The surface that the binder covered on its target, a Panagrolaimus protein containing a DB domain of unknown function, was made mostly of helices, with loops along the edges. Aromatic and other nonpolar side chains ran across it, bordered by acidic residues on one side and by polar and basic residues on another. The binder was a miniprotein of 69 residues, with two helices and a short N-terminal loop.

The target sequence, which may be one domain of the full protein, was: MNSKDQQPESSPPPNSTIIKIGTNKPNEYYTDEDFVDAMNYASNKFQVCCNRTYVSEVCLNSVCRYGLDVDYMRSALVTKCDMENILQFEGFILCSKQNMDNYNCCRSFGISHECCFEYMSKHVRNEPIRNPDKFFSQCLDVLKAISYCPILHF

The starting binder sequence was: MEKYTRKQAIEFFEKAVELQLNFISEKSKQIKNGELSKEEKEDALNTFGEIFKRLPILIGFIIKAKEKL

Every structure described here, and every gain or loss, came from computation rather than measurement. Each candidate was made by editing the best binder so far, called the parent sequence, and was compared with it.

The first candidate carried E50Q, in the binder's second helix, and was computed to be unfavorable. The glutamate had rested against target N104. Glutamine has nearly the same shape but no charge, and with it the binder could not be placed reliably on the target. The negative charge may have been useful near target R107, although no salt bridge joined the two. The parent sequence was kept.

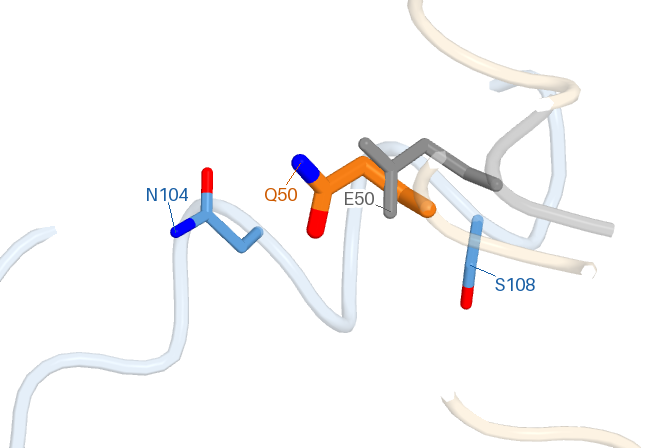
E50Q is shown near target N104 and S108, with the old side chain in gray, the new one in orange and the target's residues in blue. These views use one predicted model apiece and draw its polar contacts as dashes; the text counts only contacts that most of the models share.

With K64R, toward the end of the second helix, the candidate was expected to be a stronger binder. The lysine had only grazed target D32 and E33, and the arginine made similarly slight contact with target Y30. Elsewhere, binder I57 came to lie against target Y30 and F35, and binder T47 against target R107. The benefit may therefore have come from how the whole helix settled, since the arginine itself touched so little. K64R entered the parent sequence.

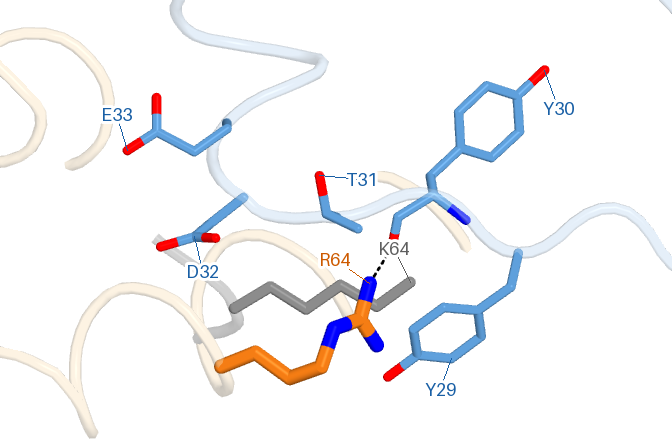
K64R is shown with target Y29, Y30, T31, D32 and E33.

Together, F61L and K68S were computed to be strongly unfavorable. Binder F61 had packed against target D32, F35 and V36, while binder K68 had formed a salt bridge with that same D32. The candidate had no dependable bound structure. Leucine offers less surface than an aromatic ring and serine cannot make an ion pair, so either edit could have been responsible. Neither was kept.

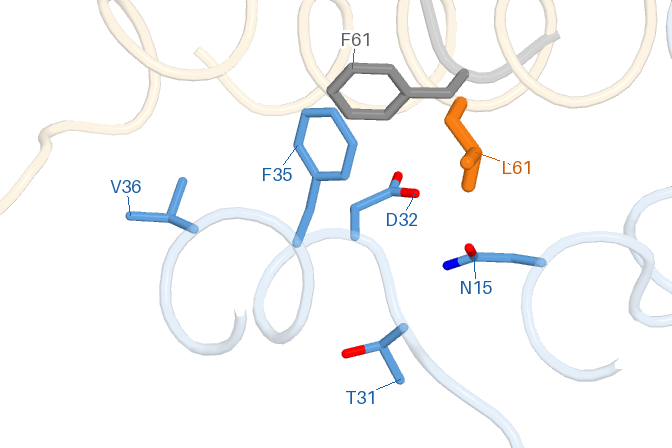
F61L is shown with target N15, T31, D32, F35 and V36.

Y4E, in the N-terminal loop, gave a candidate expected to be a much weaker binder. The tyrosine had nestled among target M39, N40, R65, Y66 and G67. It had made hydrogen bonds to target R65 and the backbone of Y66, and its own backbone had bonded to target N40. With glutamate, the binding mode became uncertain. An acid might seem a good partner for the arginine, but it probably could not replace a ring that both filled the site and held a polar group in position.

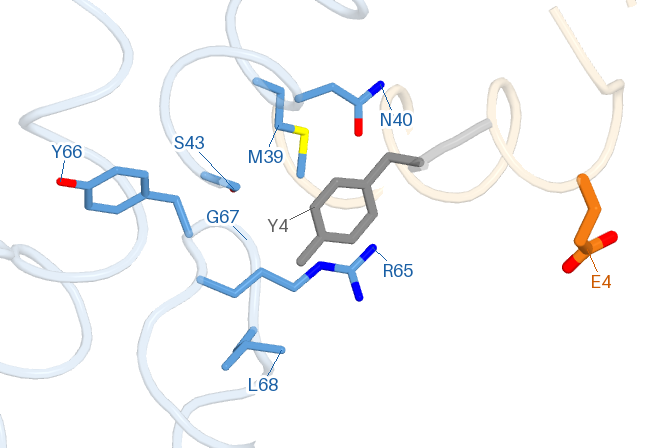
Y4E is laid onto the earlier design's pose, among target M39, N40, S43, R65, Y66, G67 and L68.

A16S, in the first helix, was computed to be highly unfavorable. The alanine's methyl group had sat against target F109 and Y148, and the serine variant yielded no trustworthy pose. A hydroxyl is costly to bury without a hydrogen-bond partner, and serine also supports a helix less well than alanine. Either effect might have contributed, and the alanine stayed.

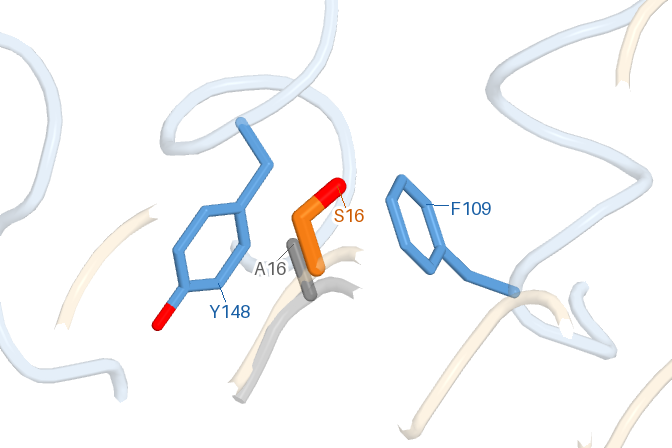
A16S is shown beside target F109 and Y148.

E50Q, now made in the parent sequence containing R64, was computed to be unfavorable. This time the glutamine could be seen packing against target N104 just as the glutamate had, and binder M1 gained a contact with target S43. The contacts thus did not explain the decline, which left the missing charge as a plausible cause. The edit was dropped.

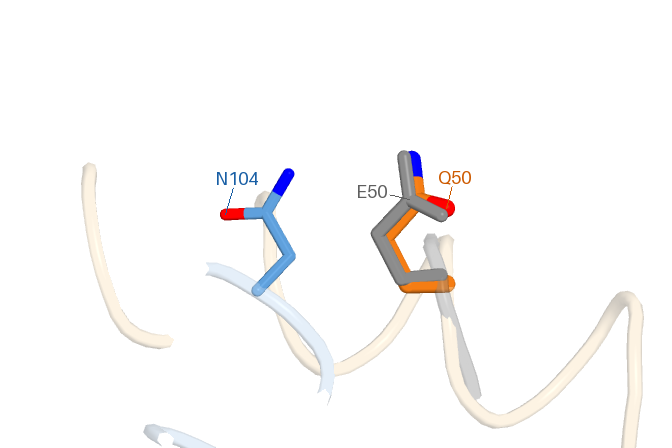
E50Q is shown next to target N104.

Reversing that charge with E50R produced a candidate expected to be a weaker binder. The arginine kept the contact with target N104, added a hydrogen bond to it, and reached target R107 and S108. However, this placed its positive charge close to that of R107. Binder F23, T47 and I57 also lost their respective contacts with target S108, R107 and F35. Taken with the glutamine results, this suggested that charge mattered more here than additional contacts, and E50 remained.

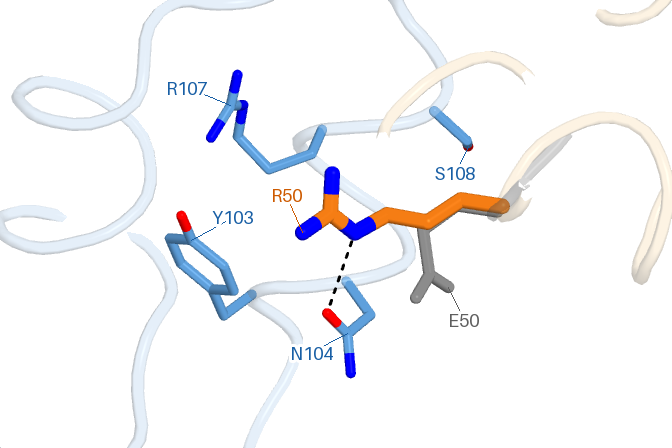
E50R is shown with target Y103, N104, R107 and S108, the old binder laid onto the new pose.

The pairing of E2M with F61Y was computed to be unfavorable. Binder E2 had made a backbone hydrogen bond to target R65, which the methionine only brushed. At binder position 61, tyrosine kept target F35 and reached Y30, but gave up D32 and V36. Contacts also disappeared between binder F23 and target S108, binder T47 and target R107, and binder R54 and target L152. The cost could not be assigned to one edit, and both were discarded.

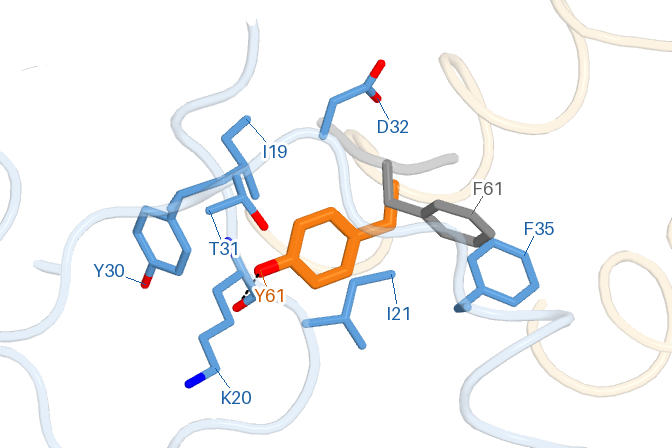
F61Y is shown with target I19, K20, I21, Y30, T31, D32 and F35.

The candidate with F12Y was expected to be a far weaker binder. This phenylalanine in the first helix had occupied a largely nonpolar site formed by target M39, G67, S147, Y148 and I151. Tyrosine adds only a hydroxyl, yet the complex could no longer be modelled with confidence. The site perhaps lacked either room for that group or a partner for it.

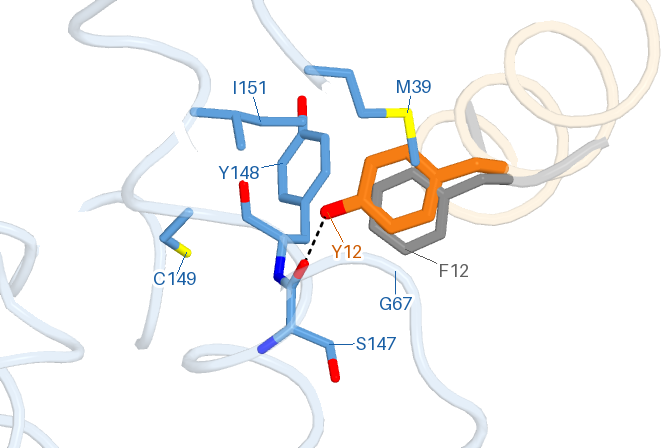
F12Y is shown among target M39, G67, S147, Y148, C149 and I151.

A16E was computed to be unfavorable. Like the alanine, the glutamate lay against target F109 and Y148, but binder L58 lost touch with target F35. Both replacements at this position brought a polar group to an aromatic surface, which suggested a preference for a nonpolar side chain. The contacts did not reveal why serine had fared worse than the larger, charged glutamate. The parent sequence was unchanged.

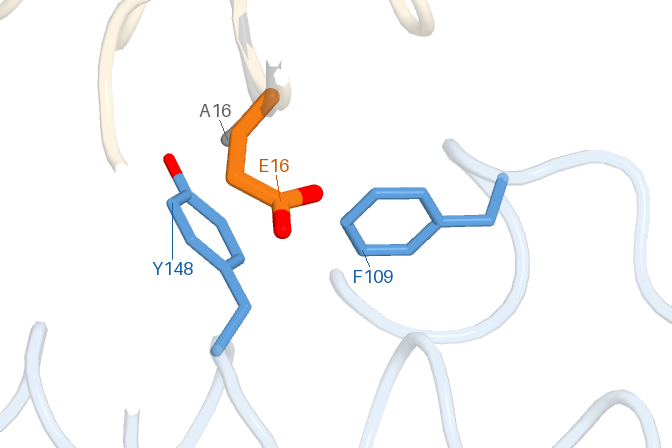
A16E is shown beside target F109 and Y148.

For F12D, the computed effect was very unfavorable. The ring that had packed against target M39, G67, S147, Y148 and I151 gave way to a short acid, and no convincing bound arrangement emerged. Aspartate would probably leave much of the site empty while putting a charge in greasy surroundings. Like tyrosine, it brought polarity where phenylalanine had none, and it was not kept.

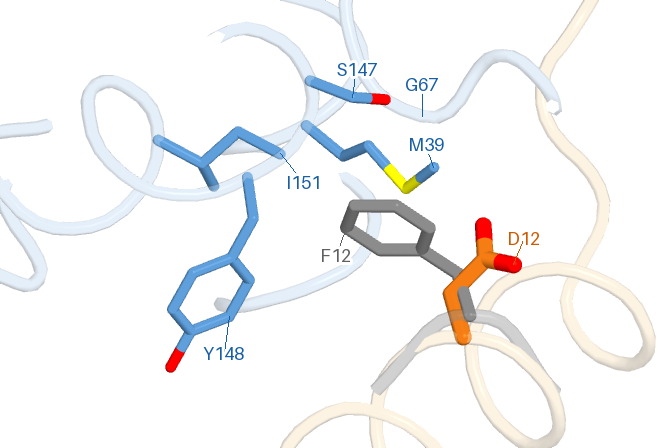
F12D is laid onto the earlier design's pose, among target M39, G67, S147, Y148 and I151.

Y4T gave a candidate expected to be a weaker binder. Threonine retained the packing on target M39 and the backbone hydrogen bond to target N40, but lost the tyrosine's contacts with target R65, Y66 and G67. Binder A9 and F13 came into contact with target M39, without making up the difference. The smaller penalty compared with glutamate might reflect threonine's lack of charge, but both results pointed to the value of the tyrosine's ring and reach.

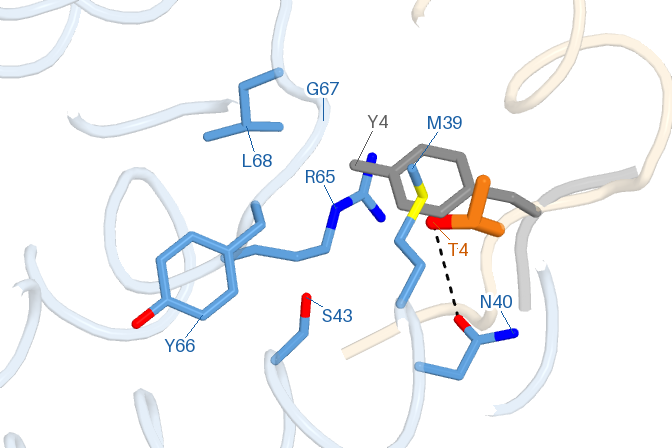
Y4T is shown with target M39, N40, S43, R65, Y66, G67 and L68.

Combining Q20A with D43K was computed to be strongly unfavorable. Binder Q20, in the first helix, had hydrogen-bonded to target S108 and Y148, and binder D43, in the second, had formed a salt bridge with target R107. The edited binder's position on the target was unresolved. Alanine cannot make those side-chain hydrogen bonds, and lysine would face a like charge, but the two effects could not be separated. Both edits were set aside.

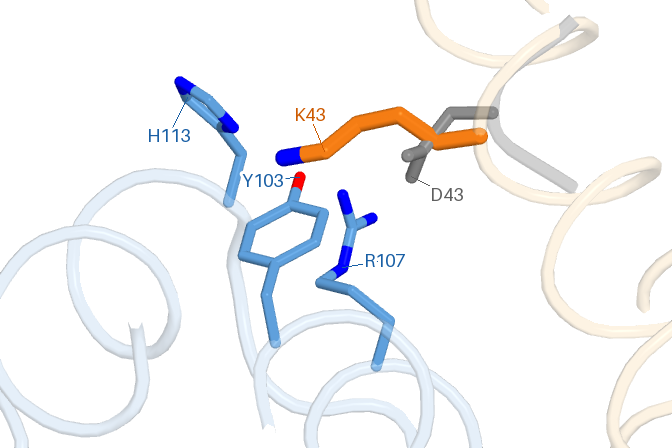
D43K is laid onto the earlier design's pose, near target Y103, R107 and H113.

With T47V and R54K, both in the second helix, the candidate was expected to be a stronger binder. Valine lay against target R107 and S108 as threonine had, with a methyl group in place of the hydroxyl. Binder R54 had packed on target L152, whereas the lysine hydrogen-bonded to that residue's backbone and touched target G22. Binder F13 gained a contact with target M39, and binder F23 lost one with target G110. The less polar packing, the new hydrogen bond or both may have helped, and the pair joined the parent sequence.

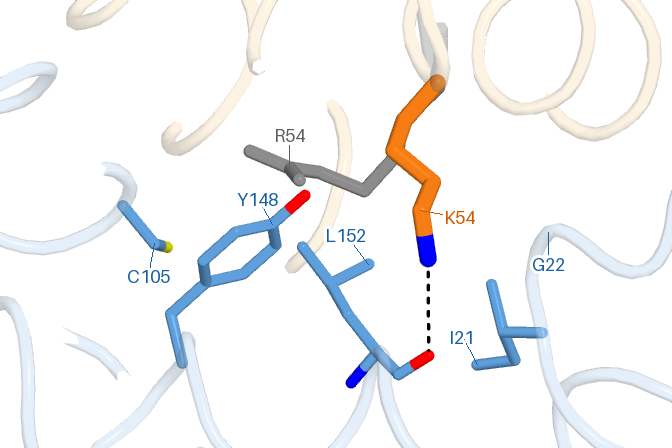
R54K is shown with target I21, G22, C105, Y148 and L152.

L58M, also in the second helix, was computed to be favorable. The leucine had rested on target L152, while the methionine packed against F154 at the target's C-terminus. Binder I57 gained a contact with target N27, and binder A16 lost its contact with target F109. Methionine is nonpolar like leucine but longer and more flexible, which probably helped it to reach the aromatic ring. The edit was carried forward.

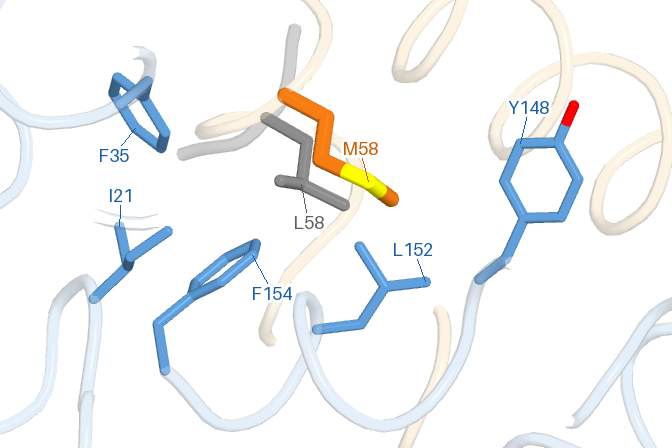
L58M is shown with target I21, F35, Y148, L152 and F154.

A candidate with both F12R and K15D in the first helix was expected to be a much weaker binder. The arginine kept contact with target M39, G67 and Y148 and hydrogen-bonded to the backbone of G67, but no longer touched target I151. At binder position 15, the lysine's packing on target Y148 was replaced by a hydrogen bond from that tyrosine to the aspartate. Binder F13 also lost target I151, binder Y4 lost target S43, and binder E2 lost its bond to target R65, although a few contacts formed elsewhere. The result fitted the earlier preference for phenylalanine at position 12, but K15D may have shared the blame. Neither edit was kept.

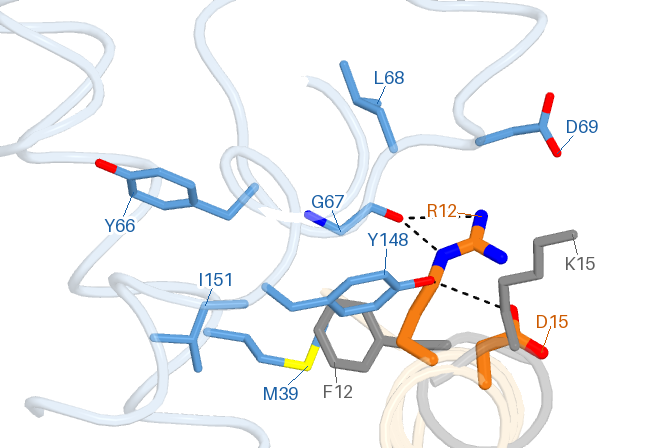
F12R and K15D are shown with target M39, Y66, G67, L68, D69, Y148 and I151.

The best design overall carried T47V, R54K, L58M and K64R. It was expected to be a much stronger binder than the starting design, and its interface was modelled with confidence.

Its sequence was: MEKYTRKQAIEFFEKAVELQLNFISEKSKQIKNGELSKEEKEDALNVFGEIFKKLPIMIGFIIRAKEKL

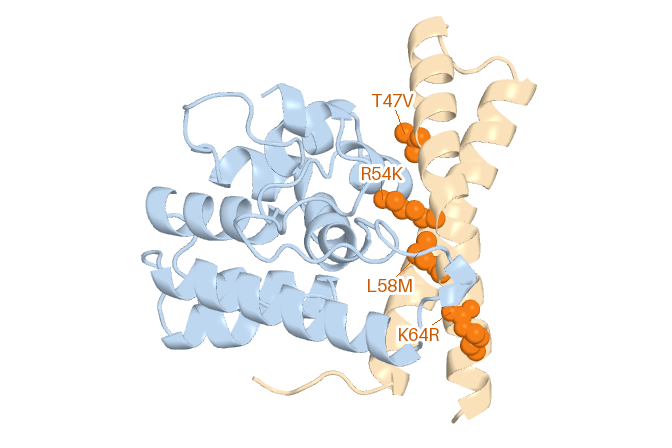
The whole final complex is shown with the target in pale blue, the binder in pale orange and the side chains that differ from the start as orange spheres.

For this target, the predictions favored a nonpolar center held by a few well-placed polar groups. The clearest preferences were for binder F12 against target M39, Y148 and I151, for small, nonpolar A16 beside it, and for Y4 between the target's M39 and its R65 loop. Along the second helix, they favored acidic E50 near target N104 and R107, flexible M58 against target F154, and R64 beside target Y30. They also favored V47 together with K54, which bonded to the backbone at the target's C-terminus.

The evidence for binder Q20 at target S108, D43 at target R107, F61 on target F35 and K68 at target D32 came only from paired edits, so keeping them was the cautious choice. The predictions argued against polar or charged side chains at binder positions 12 and 16, against replacing the ring at position 4 with a smaller polar group, and against neutralizing or reversing the negative charge at position 50.